Substitutions in a minibinder against an acyl carrier protein

The target is the acyl carrier protein of Coprococcus catus.

Target sequence: MTRDQVKDIVFRTFTDVIADDEIEITEDSGIMDDLDMDSIEMQEVFSDLEEEFEVEILDSMLKRMITIGDVIDVMTELQGKAD

Starting minibinder, 86 residues: SKKYKITPRKIKMFVRYLKVMYENSKFDNDELIRYVEEYIEFLESILKELEESDEDDEETKEIIETIKESMEVLQELLPELKEEQN

The two are predicted to dock like this:
């Protein structure tokens, strides 16, 4: 998968969970502080990411997931490794 | 519809994320405290529902056990987070 393909899936995952279309979602968006998600929504995002990409996200990878762009980078590396 | 289906895997994944973010110290503790407190309340409500039901299958037992273990982890984490605010 290319980074652009990964980006499309990641953005869809966040937008499917976030019900408020007034929330701006960009690669610079902080997952914990810029998206106004509650804990249940955040749980669903991470669950959906592992399911969509069919991977296990390790603790060292979770530490890197600060922004949506970071998520895209980590998931792209996981997909390149599995290919 | 699987948006609200809770599983041991979902619970464990999110608890891992919260612990990793605490250890990482890159976020405002106020946001992390909010997520931890909200998740504890969510787990408590599910635990109450499951324990009040008469369901005794293995899936339900595993979810209950996971919730109890996860709430212990989060309840130990929460006072540490609040101390760092000072």

All structures and changes in binding described here are computed predictions rather than experimental observations.

Consider first K10A/Y17F. Relative to the starting design, predicted affinity is essentially unchanged, and the pair is not kept. Binder Lys10 forms a salt bridge with target Glu44, which alanine gives up, while binder Lys5 finds new salt bridges with target Asp48 and Glu51 that may compensate. Phe17, like the tyrosine it replaces, lies against target Met32, Phe46 and Leu62, though it trades Met42 for Ile31.

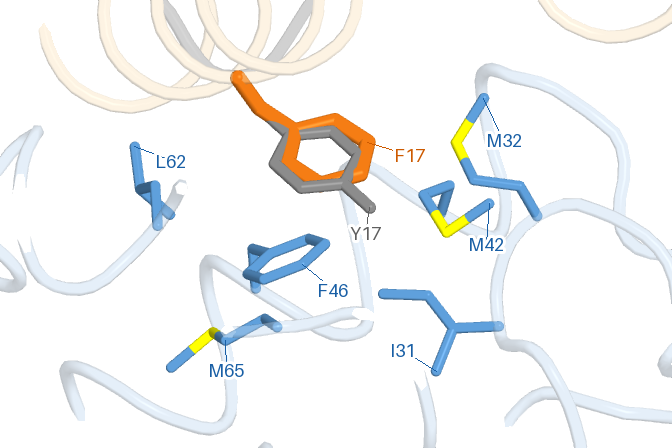
Y17F is shown near target Ile31, Met32, Met42, Phe46 and Leu62, with the old side chain gray, the new one orange and target residues blue. The close-ups each come from a single predicted structure, whose polar contacts are dashed; the text follows the consensus of the predictions, so the two can differ.

When introduced into the starting design, V20A/M21Q/R34K improves predicted binding, giving a new best design. On the binder's first helix, Ala20 keeps valine's contacts with target Leu62 and Lys63 but leaves Asp59. Gln21 stays against target Met32 and exchanges methionine's packing on Lys63 and Ile66 for a hydrogen bond to the Leu62 backbone. Binder position 34 only grazes the target in either form. The new hydrogen bond may help, but no substitution can be credited separately.

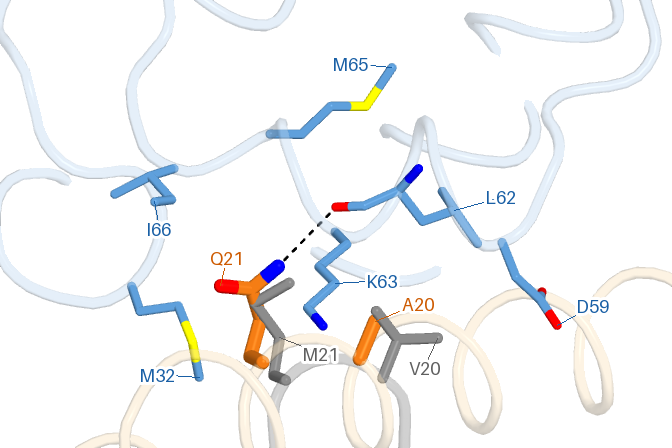
M21Q and V20A are shown with target Met32, Asp59, Leu62, Lys63 and Ile66.

Introduced into this new design, M13L/E31I is a predicted improvement, and both substitutions are carried forward. Binder Leu13 retains methionine's contacts with target Phe46 and Glu50 and reaches Leu62 instead of Ile57. On the second helix, Ile31 removes a carboxylate from beside target Asp33 and adds packing against Met32. Binder Lys26 and Phe27, in the connecting loop, also gain contacts. Closer nonpolar packing and less charge repulsion are both plausible contributors.

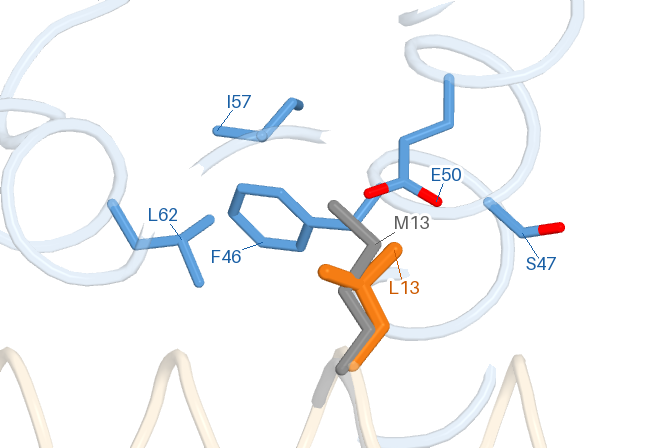
M13L is shown with target Phe46, Glu50, Ile57 and Leu62.

Consider R9Y/L13V/A20S. Relative to the best design so far, predicted affinity is lowered, and the set is discarded. Binder Tyr9 packs against target Ser47 and Glu50, but offers Glu50 a hydrogen bond in place of arginine's salt bridge. The shorter Val13 still touches target Phe46 yet no longer reaches Glu50 or Leu62. Ser20 adds a hydrogen bond to the backbone of target Asp59, which apparently does not make up for the other changes.

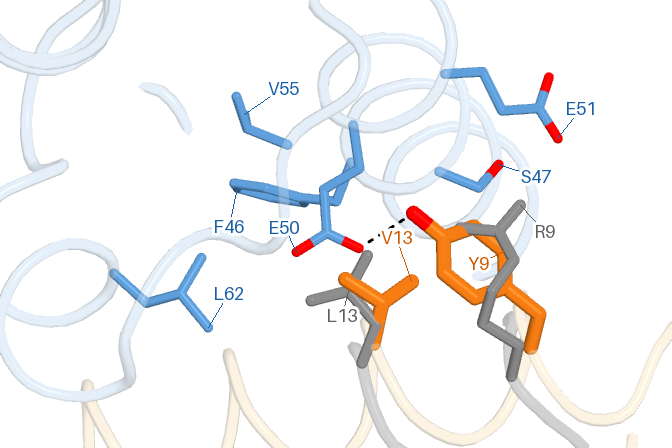
L13V and R9Y are shown with target Phe46, Ser47, Glu50 and Leu62.

When introduced into the best design so far, F14D severely impairs predicted binding and is dropped. Binder Phe14 covers Ser39, Met42 and Gln43 on a target helix, whereas aspartate touches only Gln43. Neighboring interactions also disappear, including the salt bridge from binder Lys10 to target Glu44 and the hydrogen bond from binder Glu38 to the side chain of target Ser39. The likely cause is the loss of a large nonpolar surface, compounded by placing a negative charge against an acidic protein.

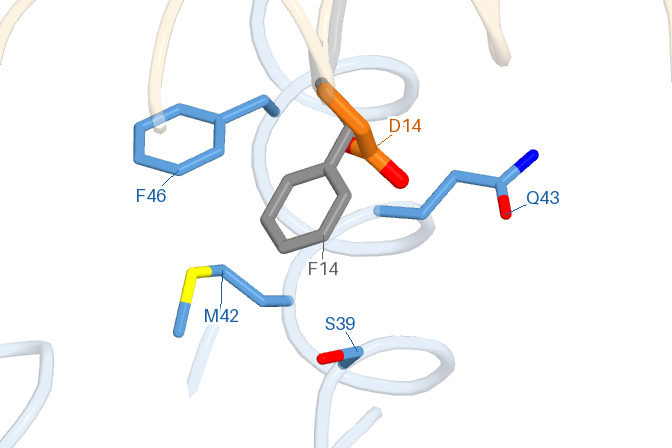
F14D is shown with target Ser39, Met42, Gln43 and Phe46.

Introduced on its own, I31F is a neutral change for predicted binding, so isoleucine stays. Binder Ile31 touches target Met32 and Asp33, while phenylalanine touches only Asp33. The larger ring brings no advantage, and the Met32 contact from this position appears dispensable.

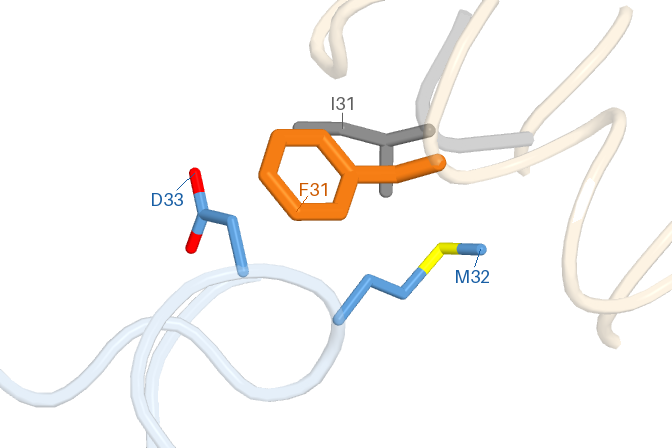
I31F is shown with target Met32 and Asp33.

Consider I6H/R16L. Computed affinity is neither clearly raised nor lowered, and the best design so far stands. Binder Arg16 forms a salt bridge with target Asp59, hydrogen bonds to the Ile57 backbone and lies against Leu62; leucine merely touches Asp59. However, binder Arg9 takes over the bond to Ile57, and His6 hydrogen bonds to target Gln43, which isoleucine only brushes. These gains may mask a cost at position 16.

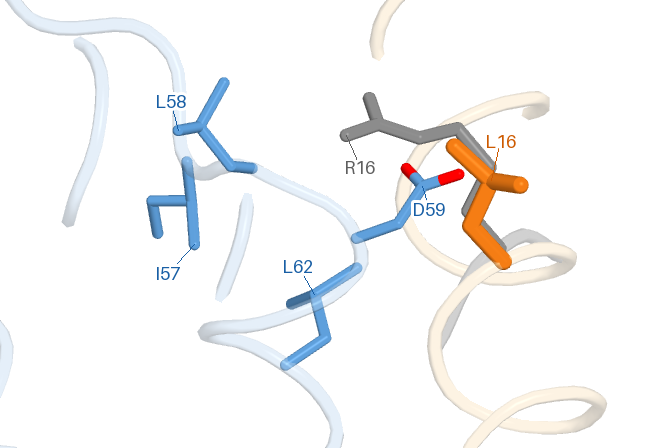
R16L is shown with target Ile57, Asp59 and Leu62.

When introduced together, R9H/K10E/L32V has little effect on modelled binding and is not retained. Binder His9 replaces the salt bridge to target Glu50 with a hydrogen bond. Glu10 loses lysine's bridge to target Glu44 and touches only Ser47, while Val32 keeps leucine's contact with target Met32. That even a charge reversal is tolerated suggests these salt bridges contribute little, perhaps because water competes for them.

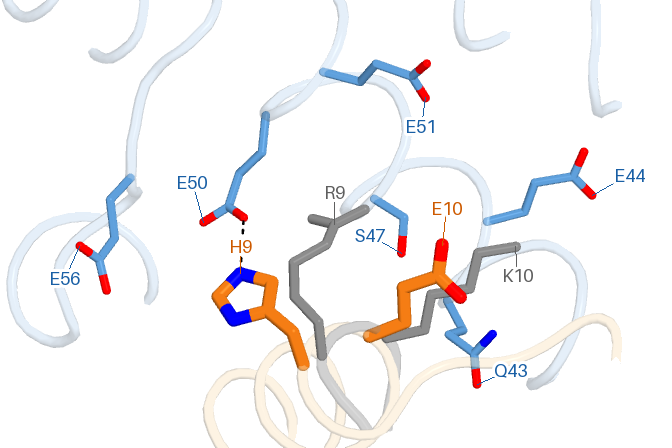
K10E and R9H are shown with target Gln43, Glu44, Ser47 and Glu50.

Introduced into the best design so far, I11T/L13Y/E38H is a major setback for predicted binding and is rejected. Binder Tyr13 hydrogen bonds to the backbone of target Ile57 but gives up leucine's packing against Phe46 and Leu62. His38 keeps a hydrogen bond to the backbone of target Ser39 and gains contact with Ile40, but loses glutamate's bond to the serine side chain. Binder position 11 remains marginal. A poor fit of tyrosine in the nonpolar patch is plausible, although its share of the loss is unknown.

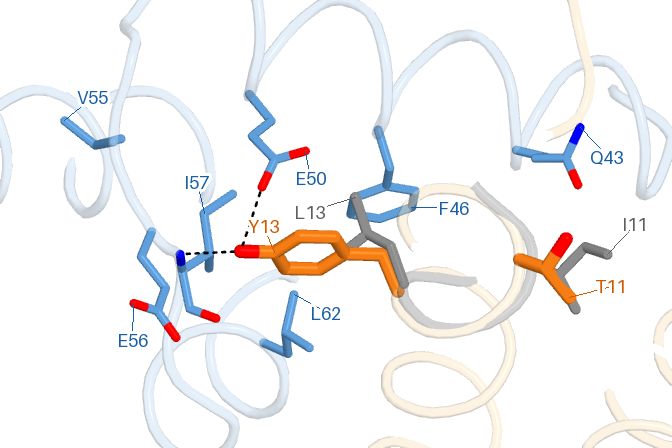
L13Y and I11T are shown with target Gln43, Phe46, Glu50, Ile57 and Leu62.

Consider Q21L/E23I/F42D. Predicted affinity stays about level, and none of these is adopted. Binder Leu21 keeps the contact with target Met32 but cannot make glutamine's hydrogen bond to the Leu62 backbone. Ile23 abandons glutamate's salt bridge with target Lys63, and Asp42 touches target Ile40 as phenylalanine does. The contacts do not explain why these losses cost so little, but neither polar interaction seems essential.

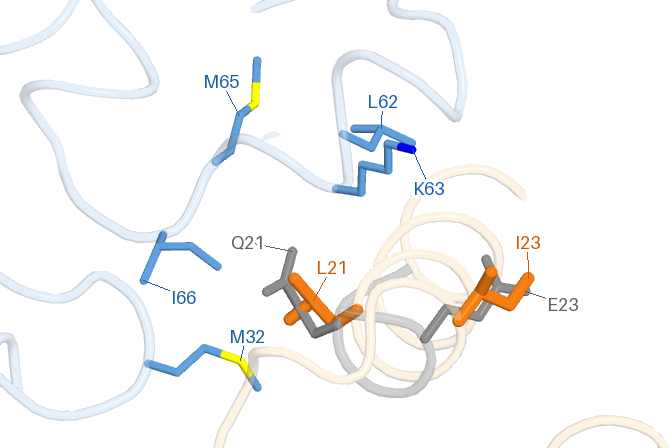
Q21L and E23I are shown with target Met32, Leu62, Lys63 and Ile66.

When introduced alone, A20E leaves predicted binding much the same, so alanine remains. Binder Ala20 rests against target Leu62 and Lys63. Glutamate forms a salt bridge with Lys63, but leaves Leu62 and comes close to the like charge of target Asp59. Attraction and repulsion may roughly cancel between these oppositely charged neighbors.

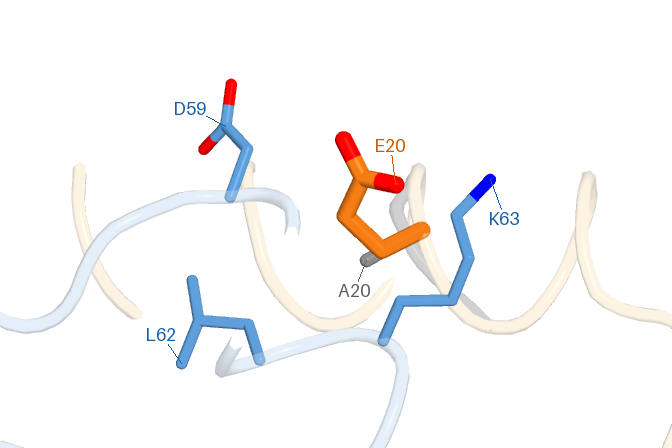
A20E is shown with target Asp59, Leu62 and Lys63.

Introduced as a pair, Y17Q/E23K is a setback for predicted binding and is set aside. Binder Tyr17 spans target Met32, Met42, Phe46 and Leu62 and hydrogen bonds to the Met65 backbone. Glutamine keeps only Phe46 and Leu62, placing a polar amide against nonpolar side chains. Lys23 loses the salt bridge to target Lys63 and makes no stable contact. Since E23I also breaks that bridge without evident harm, suspicion falls on the glutamine, though the added positive charge could matter too.

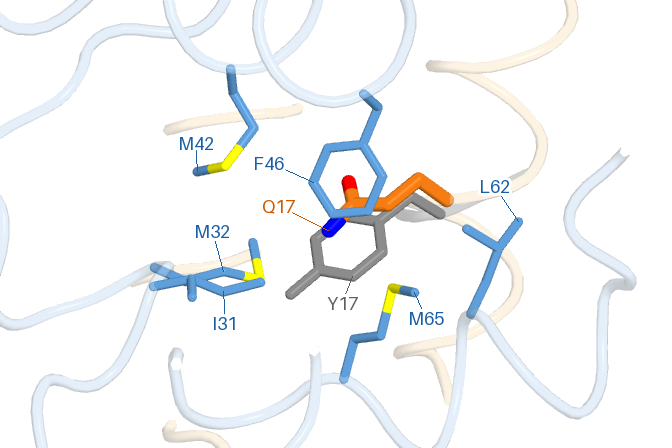
Y17Q is shown with target Met32, Met42, Phe46, Leu62 and Met65.

Consider Q21D/I31M/Y39W. Predicted affinity falls sharply, and the set is abandoned. The variant cannot be placed on the target with any confidence, so its contacts are unknown. Beforehand, binder Gln21 and Ile31 both touch target Met32, and binder Tyr39 lies against target Ser39 and Gln43, hydrogen bonding to the latter. Aspartate cannot donate glutamine's hydrogen bond and brings charge near a methionine, while tryptophan may crowd the tyrosine's site, but both explanations are conjecture.

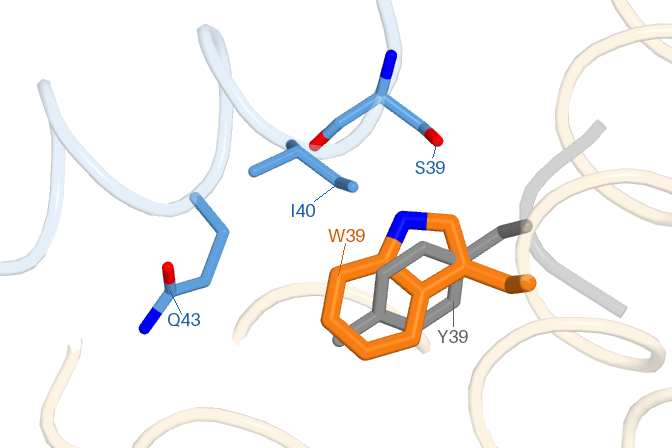
Y39W is shown with target Ser39, Ile40 and Gln43.

When introduced into the best design so far, R9K has no appreciable effect on predicted binding, and arginine is retained. Either binder side chain forms a salt bridge with target Glu50, so the particular shape of the charged group seems unimportant.

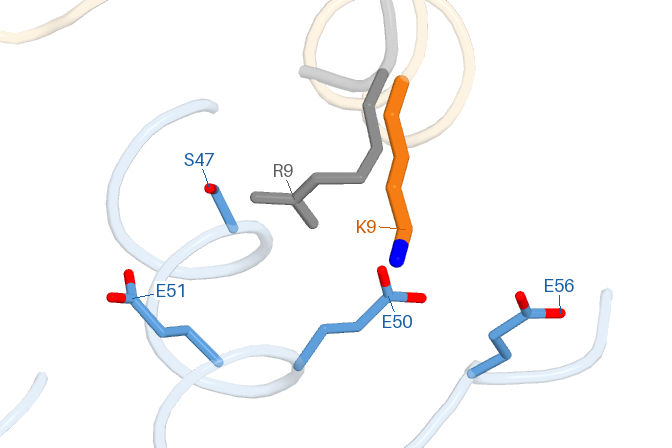
R9K is shown with target Ser47, Glu50, Glu51 and Glu56.

Introduced by itself, L13N is a setback for computed binding and is not kept. Binder Asn13 hydrogen bonds to target Glu50 but loses leucine's packing against Phe46 and Leu62. The two side chains are similar in size, so this round points to polarity as the problem. Together with the valine and tyrosine variants, it suggests that the site suits a nonpolar residue of medium length.

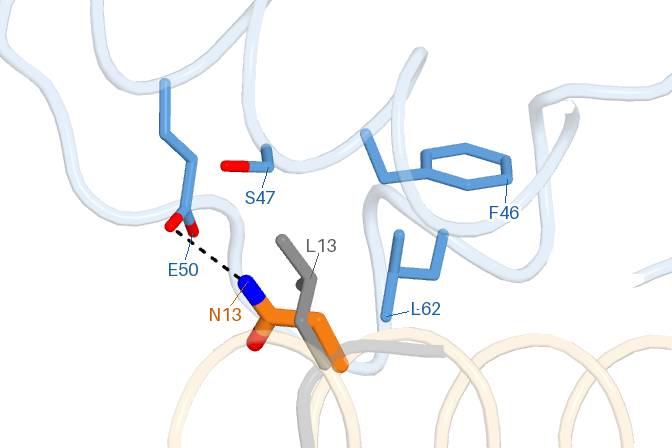
L13N is shown with target Phe46, Ser47, Glu50 and Leu62.

Consider Y17V. Relative to the best design so far, predicted affinity is raised, and the substitution is kept. Binder Val17 holds on to target Phe46 and Leu62 while giving up Met32, Met42 and the hydrogen bond to the Met65 backbone. Binder Gln21 picks up that bond, and binder Glu23 and Phe27 gain packing against target Lys63 and Gly30, respectively, although binder Leu13 and Leu32 lose some packing. The smaller residue may let its neighbors settle more favorably. Glutamine touches the same target residues in a variant that fares worse, which suggests that nonpolar character matters here more than bulk.

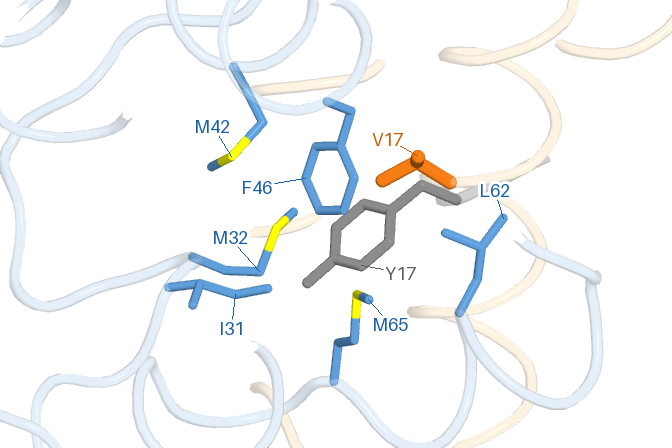
Y17V is shown with target Met32, Met42, Phe46, Leu62 and Met65.

This variant is the best overall. It carries M13L/Y17V/V20A/M21Q/E31I/R34K, has a confidently modelled interface and is predicted to bind far better than the starting design.

Final sequence: SKKYKITPRKIKLFVRVLKAQYENSKFDNDILIKYVEEYIEFLESILKELEESDEDDEETKEIIETIKESMEVLQELLPELKEEQN

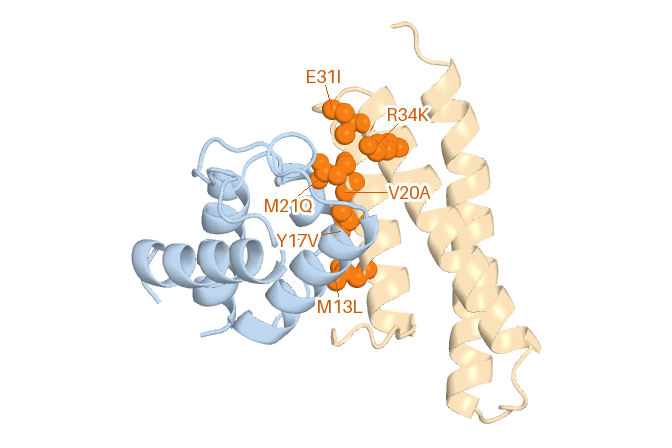
The final complex is shown with the target pale blue, the binder pale orange and side chains that differ from the start as orange spheres.

The predictions favor a nonpolar center on the binder's first helix: leucine at 13 against target Phe46, phenylalanine at 14 over target Ser39, Met42 and Gln43, and a compact valine at 17 against target Phe46 and Leu62. Alanine at 20 and glutamine at 21 extend this surface toward target Leu62, Lys63 and Met32, though both positions accept some alternatives. Binder Phe27 and a nonpolar residue at 31 adjoin the target loop bearing Met32 and Asp33. On the second helix, Tyr35, Glu38 and Tyr39 supply hydrogen bonds along the target from Met32 to Gln43, although none is tested in isolation.

The salt bridges from binder positions 9, 10, 16 and 23 complement the target's charges but appear replaceable. What the predictions most clearly discourage is trading central packing for polarity, as with asparagine at 13, aspartate at 14 and probably glutamine at 17, even where a new hydrogen bond is on offer.